Substitutions in a minibinder against the phage endonuclease RusA

The binder covers an exposed strand of RusA, the helical surface beside it and the charged loops around them. The target is the crossover junction endodeoxyribonuclease from an uncultured Caudovirales phage, and the binder is a 67-residue miniprotein. All structures and outcomes here are computed predictions, with nothing measured experimentally.

Target sequence: MIATLQLPLTPSMNTYWRNFRGRTVLSQAGRDYKLAVQEYVTINNIPSFGSSRLHAIITVFPRDKRKIDLDNRLKGLFDALQDAGVYDDDSQFDLIQIARGKIKPGGGCTIVINELSE

Starting binder: ESFEEYYEKISKAARKLYGNGYILIFMPKKNYAVIMSFDGTPLIEATADTFSEVLELILKKIEEKAQ

Backbone model:
Amino acid sequence: MIATLQLPLTPSMNTYWRNFRGRTVLSQAGRDYKLAVQEYVTINNIPSFGSSRLHAIITVFPRDKRKIDLDNRLKGLFDALQDAGVYDDDSQFDLIQIARGKIKPGGGCTIVINELSE
Amino acid sequence: ESFEEYYEKISKAARKLYGNGYILIFMPKKNYAVIMSFDGTPLIEATADTFSEVLELILKKIEEKAQ
Repeated sequence: MIATLQLPLTPSMNTYWRNFRGRTVLSQAGRDYKLAVQEYVTINNIPSFGSSRLHAIITVFPRDKRKIDLDNRLKGLFDALQDAGVYDDDSQFDLIQIARGKIKPGGGCTIVINELSE
Repeated sequence: ESFEEYYEKISKAARKLYGNGYILIFMPKKNYAVIMSFDGTPLIEATADTFSEVLELILKKIEEKAQ
């Protein structure tokens, strides 16, 4: 089983989470991103991989030439996909490939999730 | 010490050293990682007894090449 998801660019970790009285909590930007991912998963009928072993191939499309935009994106992406029910835990990934794509307006992120037969 | 913390450091260091000309591949169960050019040439790779050690070696090797 294989799924290809074309998602919005994940907010940076500094924007996705915020500190409130010593606790890490989800920001409004983080909540909005998770909602967008959930809607995407529902509308596009993205399958649940359950607890299967997975490959993840990730392409991150920057909005502009700023170097920092890309370095903080992975945790938010995995968190949102897990919460949307695409898989149970990110420890399921036996291979994680990440590449930078070309700059595009608004940015974006493509993830290909491939189920492995063991 | 988490994969995401190592990934952040490795990604920043790799981009500084190689610009946009690389792919990051992580194979946790194989205790293997590689920074690869788009033509398939390994630029930096490591294996070790644990995946945490692999990530530390990758970062160390990037830093050594950046000198």

The binder's first strand pairs with the target's strand at Ile96 and Ile98, while its first helix lies across target Asp71, Leu74 and Lys75. Substitutions always refer to the binder, and each step is compared with the current lead, initially the starting design.

1. Met27→Lys changes a first-strand residue that grazes target Asp94. With Lys27 installed, the binder is predicted to be inferior. No reliable complex emerges, so the contacts offer no explanation, and Met27 stays.

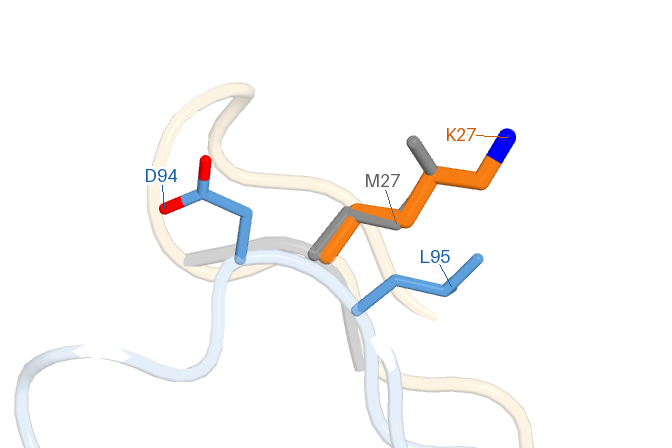
Met27→Lys near target Asp94 and Leu95, with the old side chain gray, the new one orange and target residues blue, as in all close-ups. Each close-up shows one of several predicted models, with close polar atoms joined by dashes; a bond that most other predictions lack is treated as absent in the text.

2. Glu8→Asp/Lys29→Glu alters a helix residue brushing target Asp71 and Asn72, and a loop residue near the like-charged target Arg53. As for this pair, the binder ends up binding worse in the prediction. Its placement is uncertain, neither substitution can be singled out, and both are dropped.

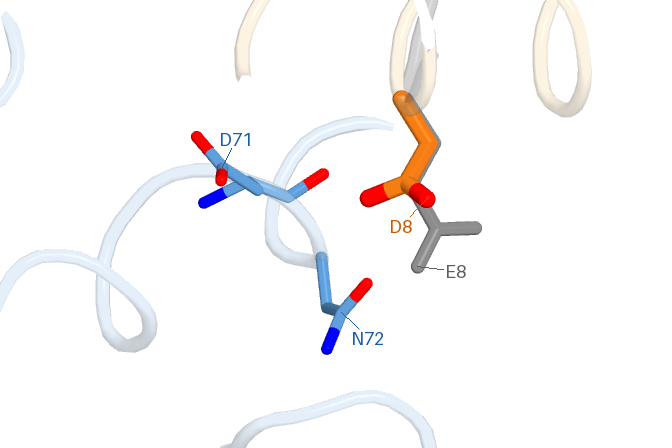
Glu8→Asp, overlaid on the earlier pose, beside target Asp71 and Asn72.

3. Lys29→Arg keeps the positive charge near target Arg53. It leaves the binder much stronger by prediction and gives the new lead. Arg29 rests against Arg53 and forms a salt bridge with target Asp94. The long reach and flat guanidinium group of arginine probably secure a pairing that outweighs the nearby repulsion.

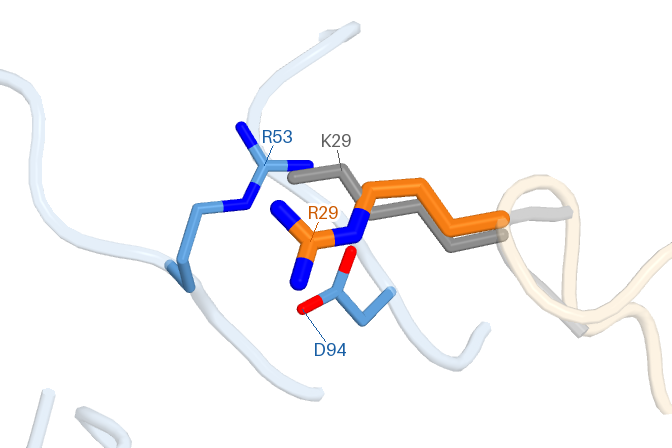
Lys29→Arg with target Arg53 and Asp94.

4. Glu4→Asp/Phe26→Leu shrinks two residues: Glu4 lies on target Lys75 near Asp90, and Phe26 pairs with the target Ile96 backbone while touching Ile98. Engineered into the current lead, the pair greatly loosens predicted binding and is discarded. Asp4 hydrogen-bonds to the Lys75 backbone, Leu26 shifts its packing to Ile96, and binder Arg15 gains a salt bridge with target Asp69. However, binder Phe3 leaves Ile96 and binder Ile23 leaves target Gln97, so lost packing may outweigh the polar gains.

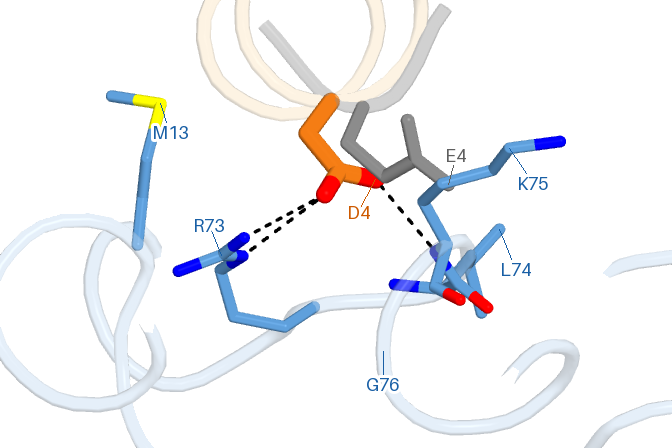
Glu4→Asp near target Leu74 and Lys75, with the old binder overlaid on the new pose.

5. Glu1→Met replaces the N-terminal residue, which has no lasting target contact. With Met1 installed, the binder is expected to be far inferior, and the lead is unchanged. The model cannot settle on a pose, a result the contacts do not explain.

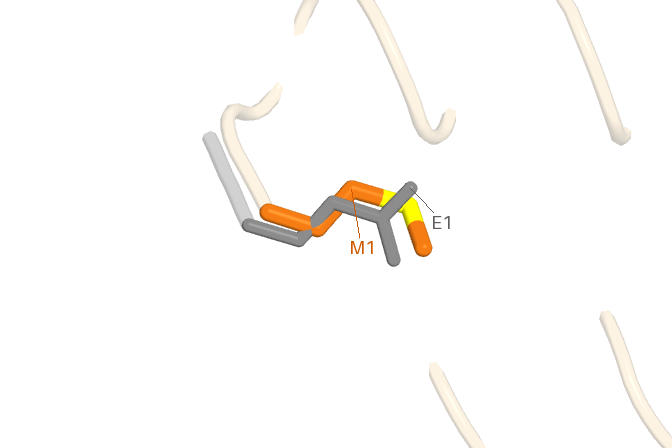
Glu1→Met, overlaid on the earlier pose, with no target residue close enough to draw.

6. Asn20→Gln lengthens a loop residue that touches and hydrogen-bonds to target Arg100. As for Gln20, the binder ends up with much worse predicted binding, so Asn20 stays. Glutamine still touches Arg100 but loses the hydrogen bond, perhaps because the extra methylene misplaces its amide.

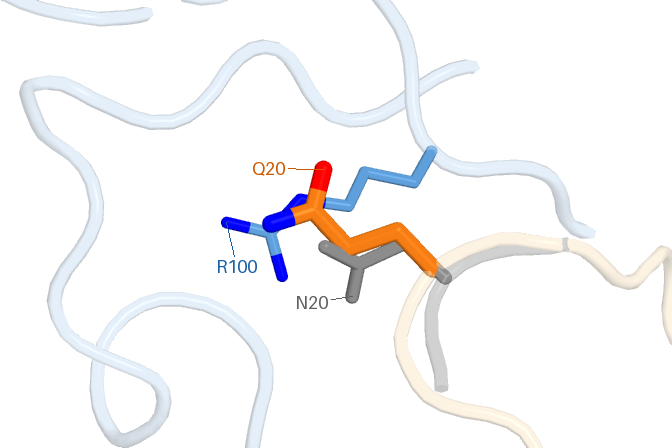
Asn20→Gln beside target Arg100.

7. Arg29→Leu puts a hydrophobic residue in place of the one that rests on target Arg53 and pairs with Asp94. It leaves the binder far weaker in the model and is rejected. No dependable pose remains, plausibly because leucine cannot form the salt bridge.

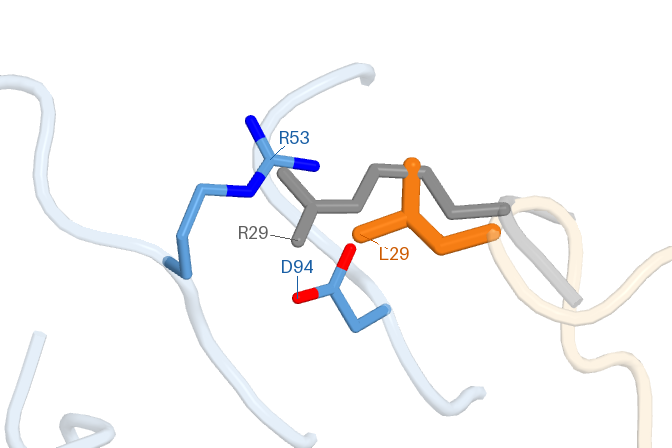
Arg29→Leu, overlaid on the earlier pose, near target Arg53 and Asp94.

8. Glu8→Pro/Ile25→Thr changes an acid close to target Asp71 and a strand residue lying on target Leu95 and Gln97. Engineered into the current lead, the pair tightens predicted binding, and both are carried forward. Pro8 sits against target Asp71 and Asn72. Thr25 keeps only Gln97, from which binder Ile23 draws back. Relief of charge repulsion may matter, although proline usually strains a helix and threonine's share is unknown.

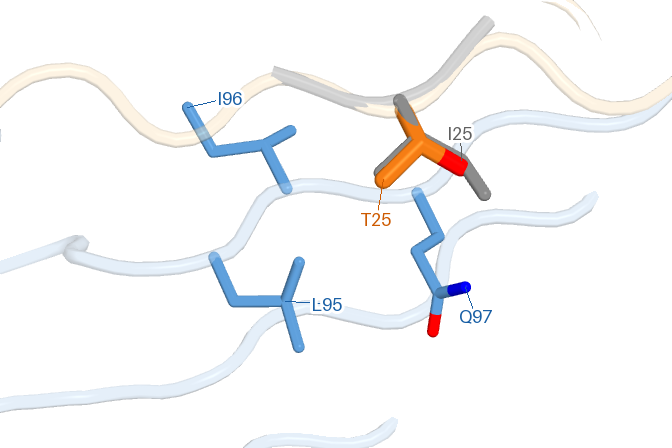
Ile25→Thr over target Leu95, Ile96 and Gln97.

9. Ile23→Leu/Leu24→Tyr alters adjacent strand residues: Ile23 skims target Gln97 through Ala99, and Leu24 meets target Ile98 through both backbone and side chain. With both installed, the binder is predicted to be far inferior, and neither is kept. Leu23 contacts Gln97, Tyr24 retains both Ile98 interactions, and binder Phe26 reaches target Ile96. These contacts do not account for the decline.

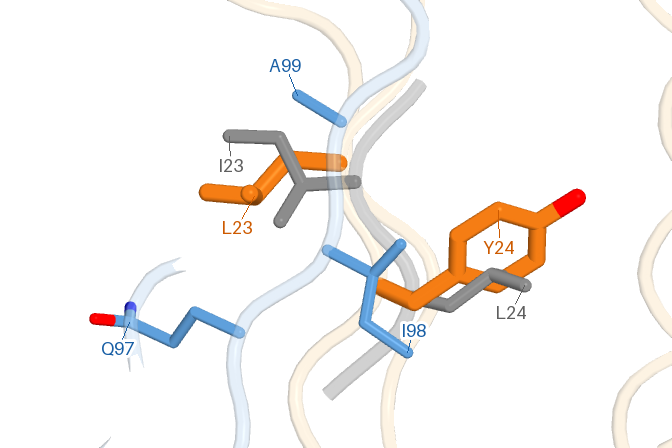
Ile23→Leu/Leu24→Tyr along target Gln97, Ile98 and Ala99.

10. Ile23→Tyr/Phe26→Tyr changes the same lightly engaged Ile23, together with the ring that rests on target Ile98 and whose backbone pairs with Ile96. As for these tyrosines, the binder ends up binding much worse in the computation, and the lead stands. Tyr26 keeps the old contacts, while Tyr23 and binder Phe38 meet target Ala99. A hydroxyl in hydrophobic surroundings could be costly, but the contacts show no clear cause.

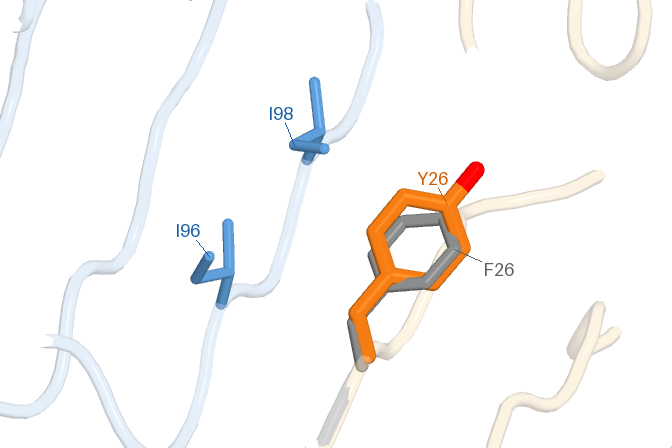
Phe26→Tyr beside target Ile96 and Ile98.

11. Leu24→Met/Arg29→Ser replaces a residue lying on target Ile98 and the salt-bridge partner of target Asp94. The pair leaves the binder much weaker by prediction and is dropped. Met24 keeps only its backbone bond, and Ser29 hardly reaches Asp94. Binder Ile23 and Thr25 form new contacts with target Gln97 and Leu95, apparently without compensating. Losing the salt bridge is a likely contributor, consistent with step 7.

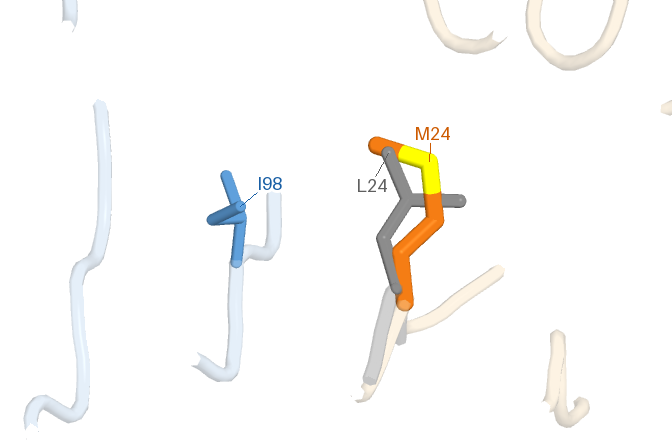
Leu24→Met beside target Ile98.

12. Glu1→Met/Glu4→Phe changes the free N-terminus and the acid lying on target Lys75 near Asp90. Engineered into the current lead, the pair strengthens modelled binding and gives the new lead. Phe4 spreads across target Leu74, Lys75, Phe78 and Asp90, although binder Leu24 loses its packing on target Ile98. Met1 still has no lasting contact and fared poorly alone in an earlier background. The likelier explanation is therefore that the ring covers hydrophobic surface while removing an acid from beside Asp90.

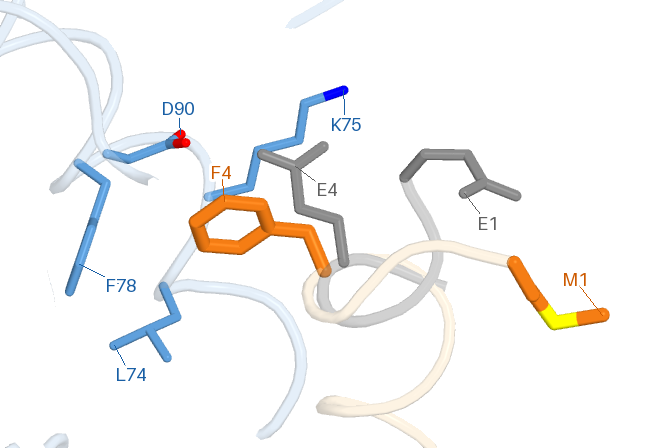
Glu1→Met/Glu4→Phe with target Leu74, Lys75, Phe78 and Asp90.

13. Leu24→Ile/Arg29→Glu alters a backbone partner of target Ile98 and reverses the charge paired with target Asp94. With these installed, the binder is expected to be inferior, so both are discarded. Ile24 preserves the backbone bond, but Glu29 now presses against Asp94. Attraction has probably become repulsion.

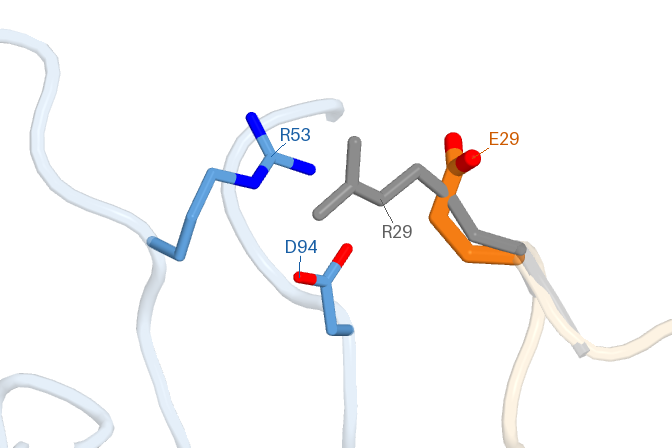
Arg29→Glu near target Arg53 and Asp94.

14. Ile23→Thr/Thr25→Val changes residues that respectively skim and rest on target Gln97. As for this pair, the binder ends up binding about as well as before in the prediction, and the lead stands. Contacts are unchanged. All these side chains are β-branched, which suits a strand and may matter more here than polarity.

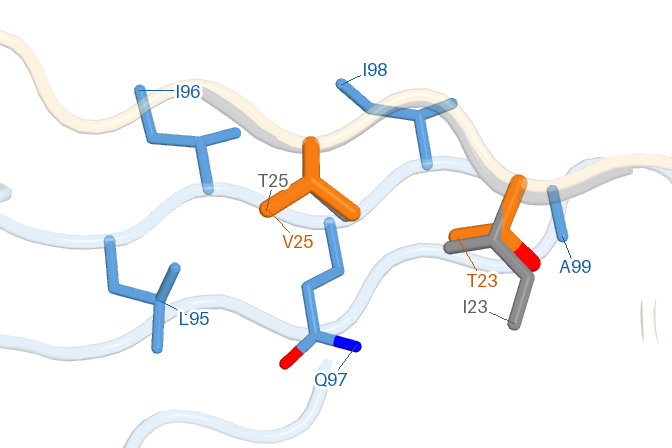
Ile23→Thr/Thr25→Val along target Leu95 through Ala99.

15. Tyr22→Phe/Met27→Arg changes a loop residue grazing target Ile98 through Arg100 and a strand residue now lying on target Leu95. The pair leaves the binder about equally good by prediction and is not adopted. Phe22 remains peripheral, and Arg27 keeps the Leu95 contact, presumably through its aliphatic stem. Positive charge at position 27 is thus tolerated in this setting, despite step 1.

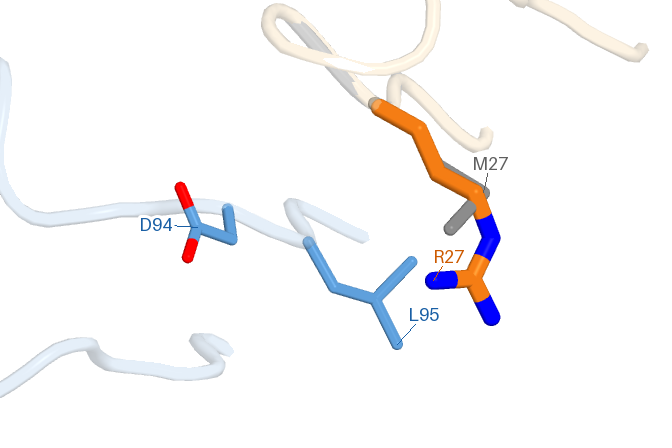
Met27→Arg near target Asp94 and Leu95.

16. Pro8→Thr/Phe26→Asp replaces the proline against target Asp71 and Asn72 and the ring on target Ile98. Engineered into the current lead, the pair sharply loosens predicted binding and is rejected. No trustworthy pose results. A carboxylate facing the target's isoleucines is a plausible cause, though Thr8 may contribute.

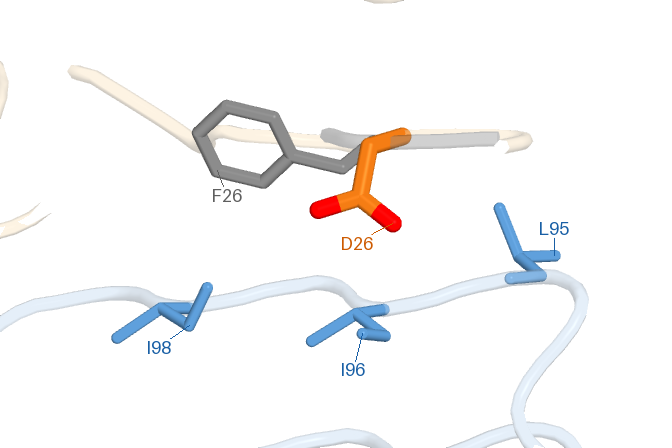
Phe26→Asp, overlaid on the earlier pose, near target Leu95, Ile96 and Ile98.

17. Phe3→Asn/Met27→Gln puts amides in place of a helix residue on target Leu74 and Ile96 and a strand residue on target Leu95. With both installed, the binder is predicted to be far inferior, and neither stays. Gln27 holds its contact and binder Phe26 reaches Ile96, but Asn3 disengages. Binder Tyr7 also leaves target Ile98, and binder Arg15 loses a salt bridge with target Asp71, suggesting that the helix has lost a hydrophobic anchor.

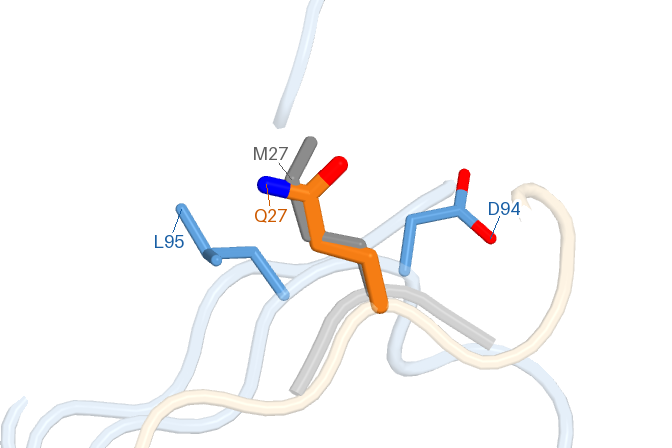
Met27→Gln near target Asp94 and Leu95.

18. Phe3→Trp/Pro8→Glu enlarges the ring on target Leu74 and Ile96 and replaces the proline against target Asp71 and Asn72. As for this pair, the binder ends up with worse computed binding, and the lead is retained. Both new residues keep those contacts and binder Leu24 regains packing on target Ile98, but Arg15 again loses its bridge to Asp71. Either the restored acid or the bulkier ring could be responsible.

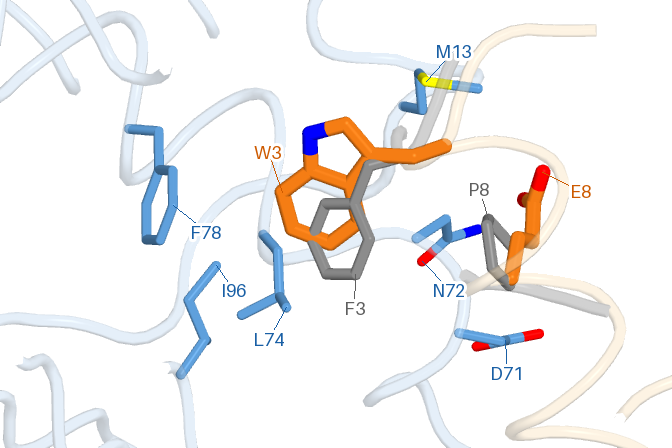
Phe3→Trp/Pro8→Glu with target Asp71, Asn72, Leu74 and Ile96.

19. Ser11→Ala/Pro28→Glu changes a helix residue hydrogen-bonded to target Asp71 and a loop residue resting on target Asp94. The pair leaves the binder weaker in the model and is dropped. Ala11 touches Asp71 without bonding, while Glu28 makes a backbone hydrogen bond with Asp94 and binder Thr25 bonds to target Gln97. Losing the hydroxyl, or placing an acid near Asp94, may outweigh these gains.

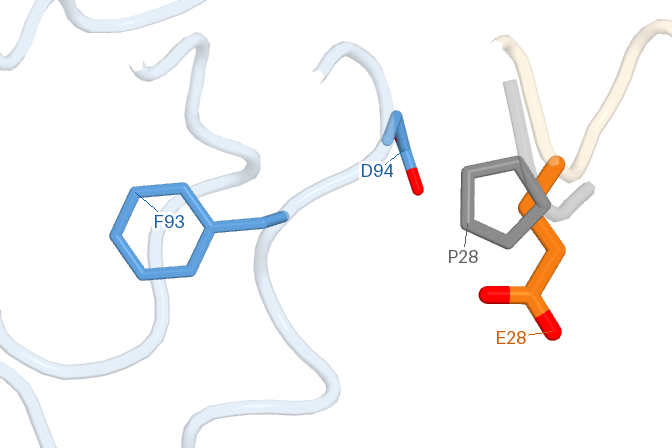
Pro28→Glu beside target Phe93 and Asp94.

The best design overall comes from step 12 and carries Glu1→Met/Glu4→Phe/Glu8→Pro/Ile25→Thr/Lys29→Arg. It is predicted to bind far better than the starting design, and its interface is modelled with confidence.

Final binder: MSFFEYYPKISKAARKLYGNGYILTFMPRKNYAVIMSFDGTPLIEATADTFSEVLELILKKIEEKAQ

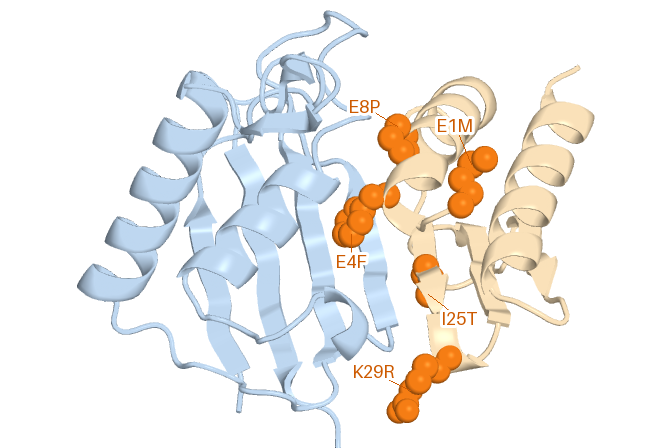
The final complex, with the target pale blue, the binder pale orange and the side chains that differ from the start as orange spheres.

For this target, the predictions favor a binder strand whose positions 24 and 26 pair with the backbone of target Ile98 and Ile96. Alongside it, binder Phe3, Phe4, Tyr7 and Phe26 cover the hydrophobic patch of target Leu74, Phe78, Ile96 and Ile98. At the edges, the favored residues are Arg29 against target Asp94, Ser11 and Arg15 against target Asp71, an uncharged Pro8 nearby, and Asn20 rather than glutamine beside target Arg100. Binder positions 23 and 25 accept several β-branched residues, and position 27 can take methionine or arginine against target Leu95.

The predictions disfavor giving up arginine at position 29. Less directly, since the evidence comes from paired substitutions, they argue against acids near the target's aspartates and against smaller or more polar replacements for the phenylalanines.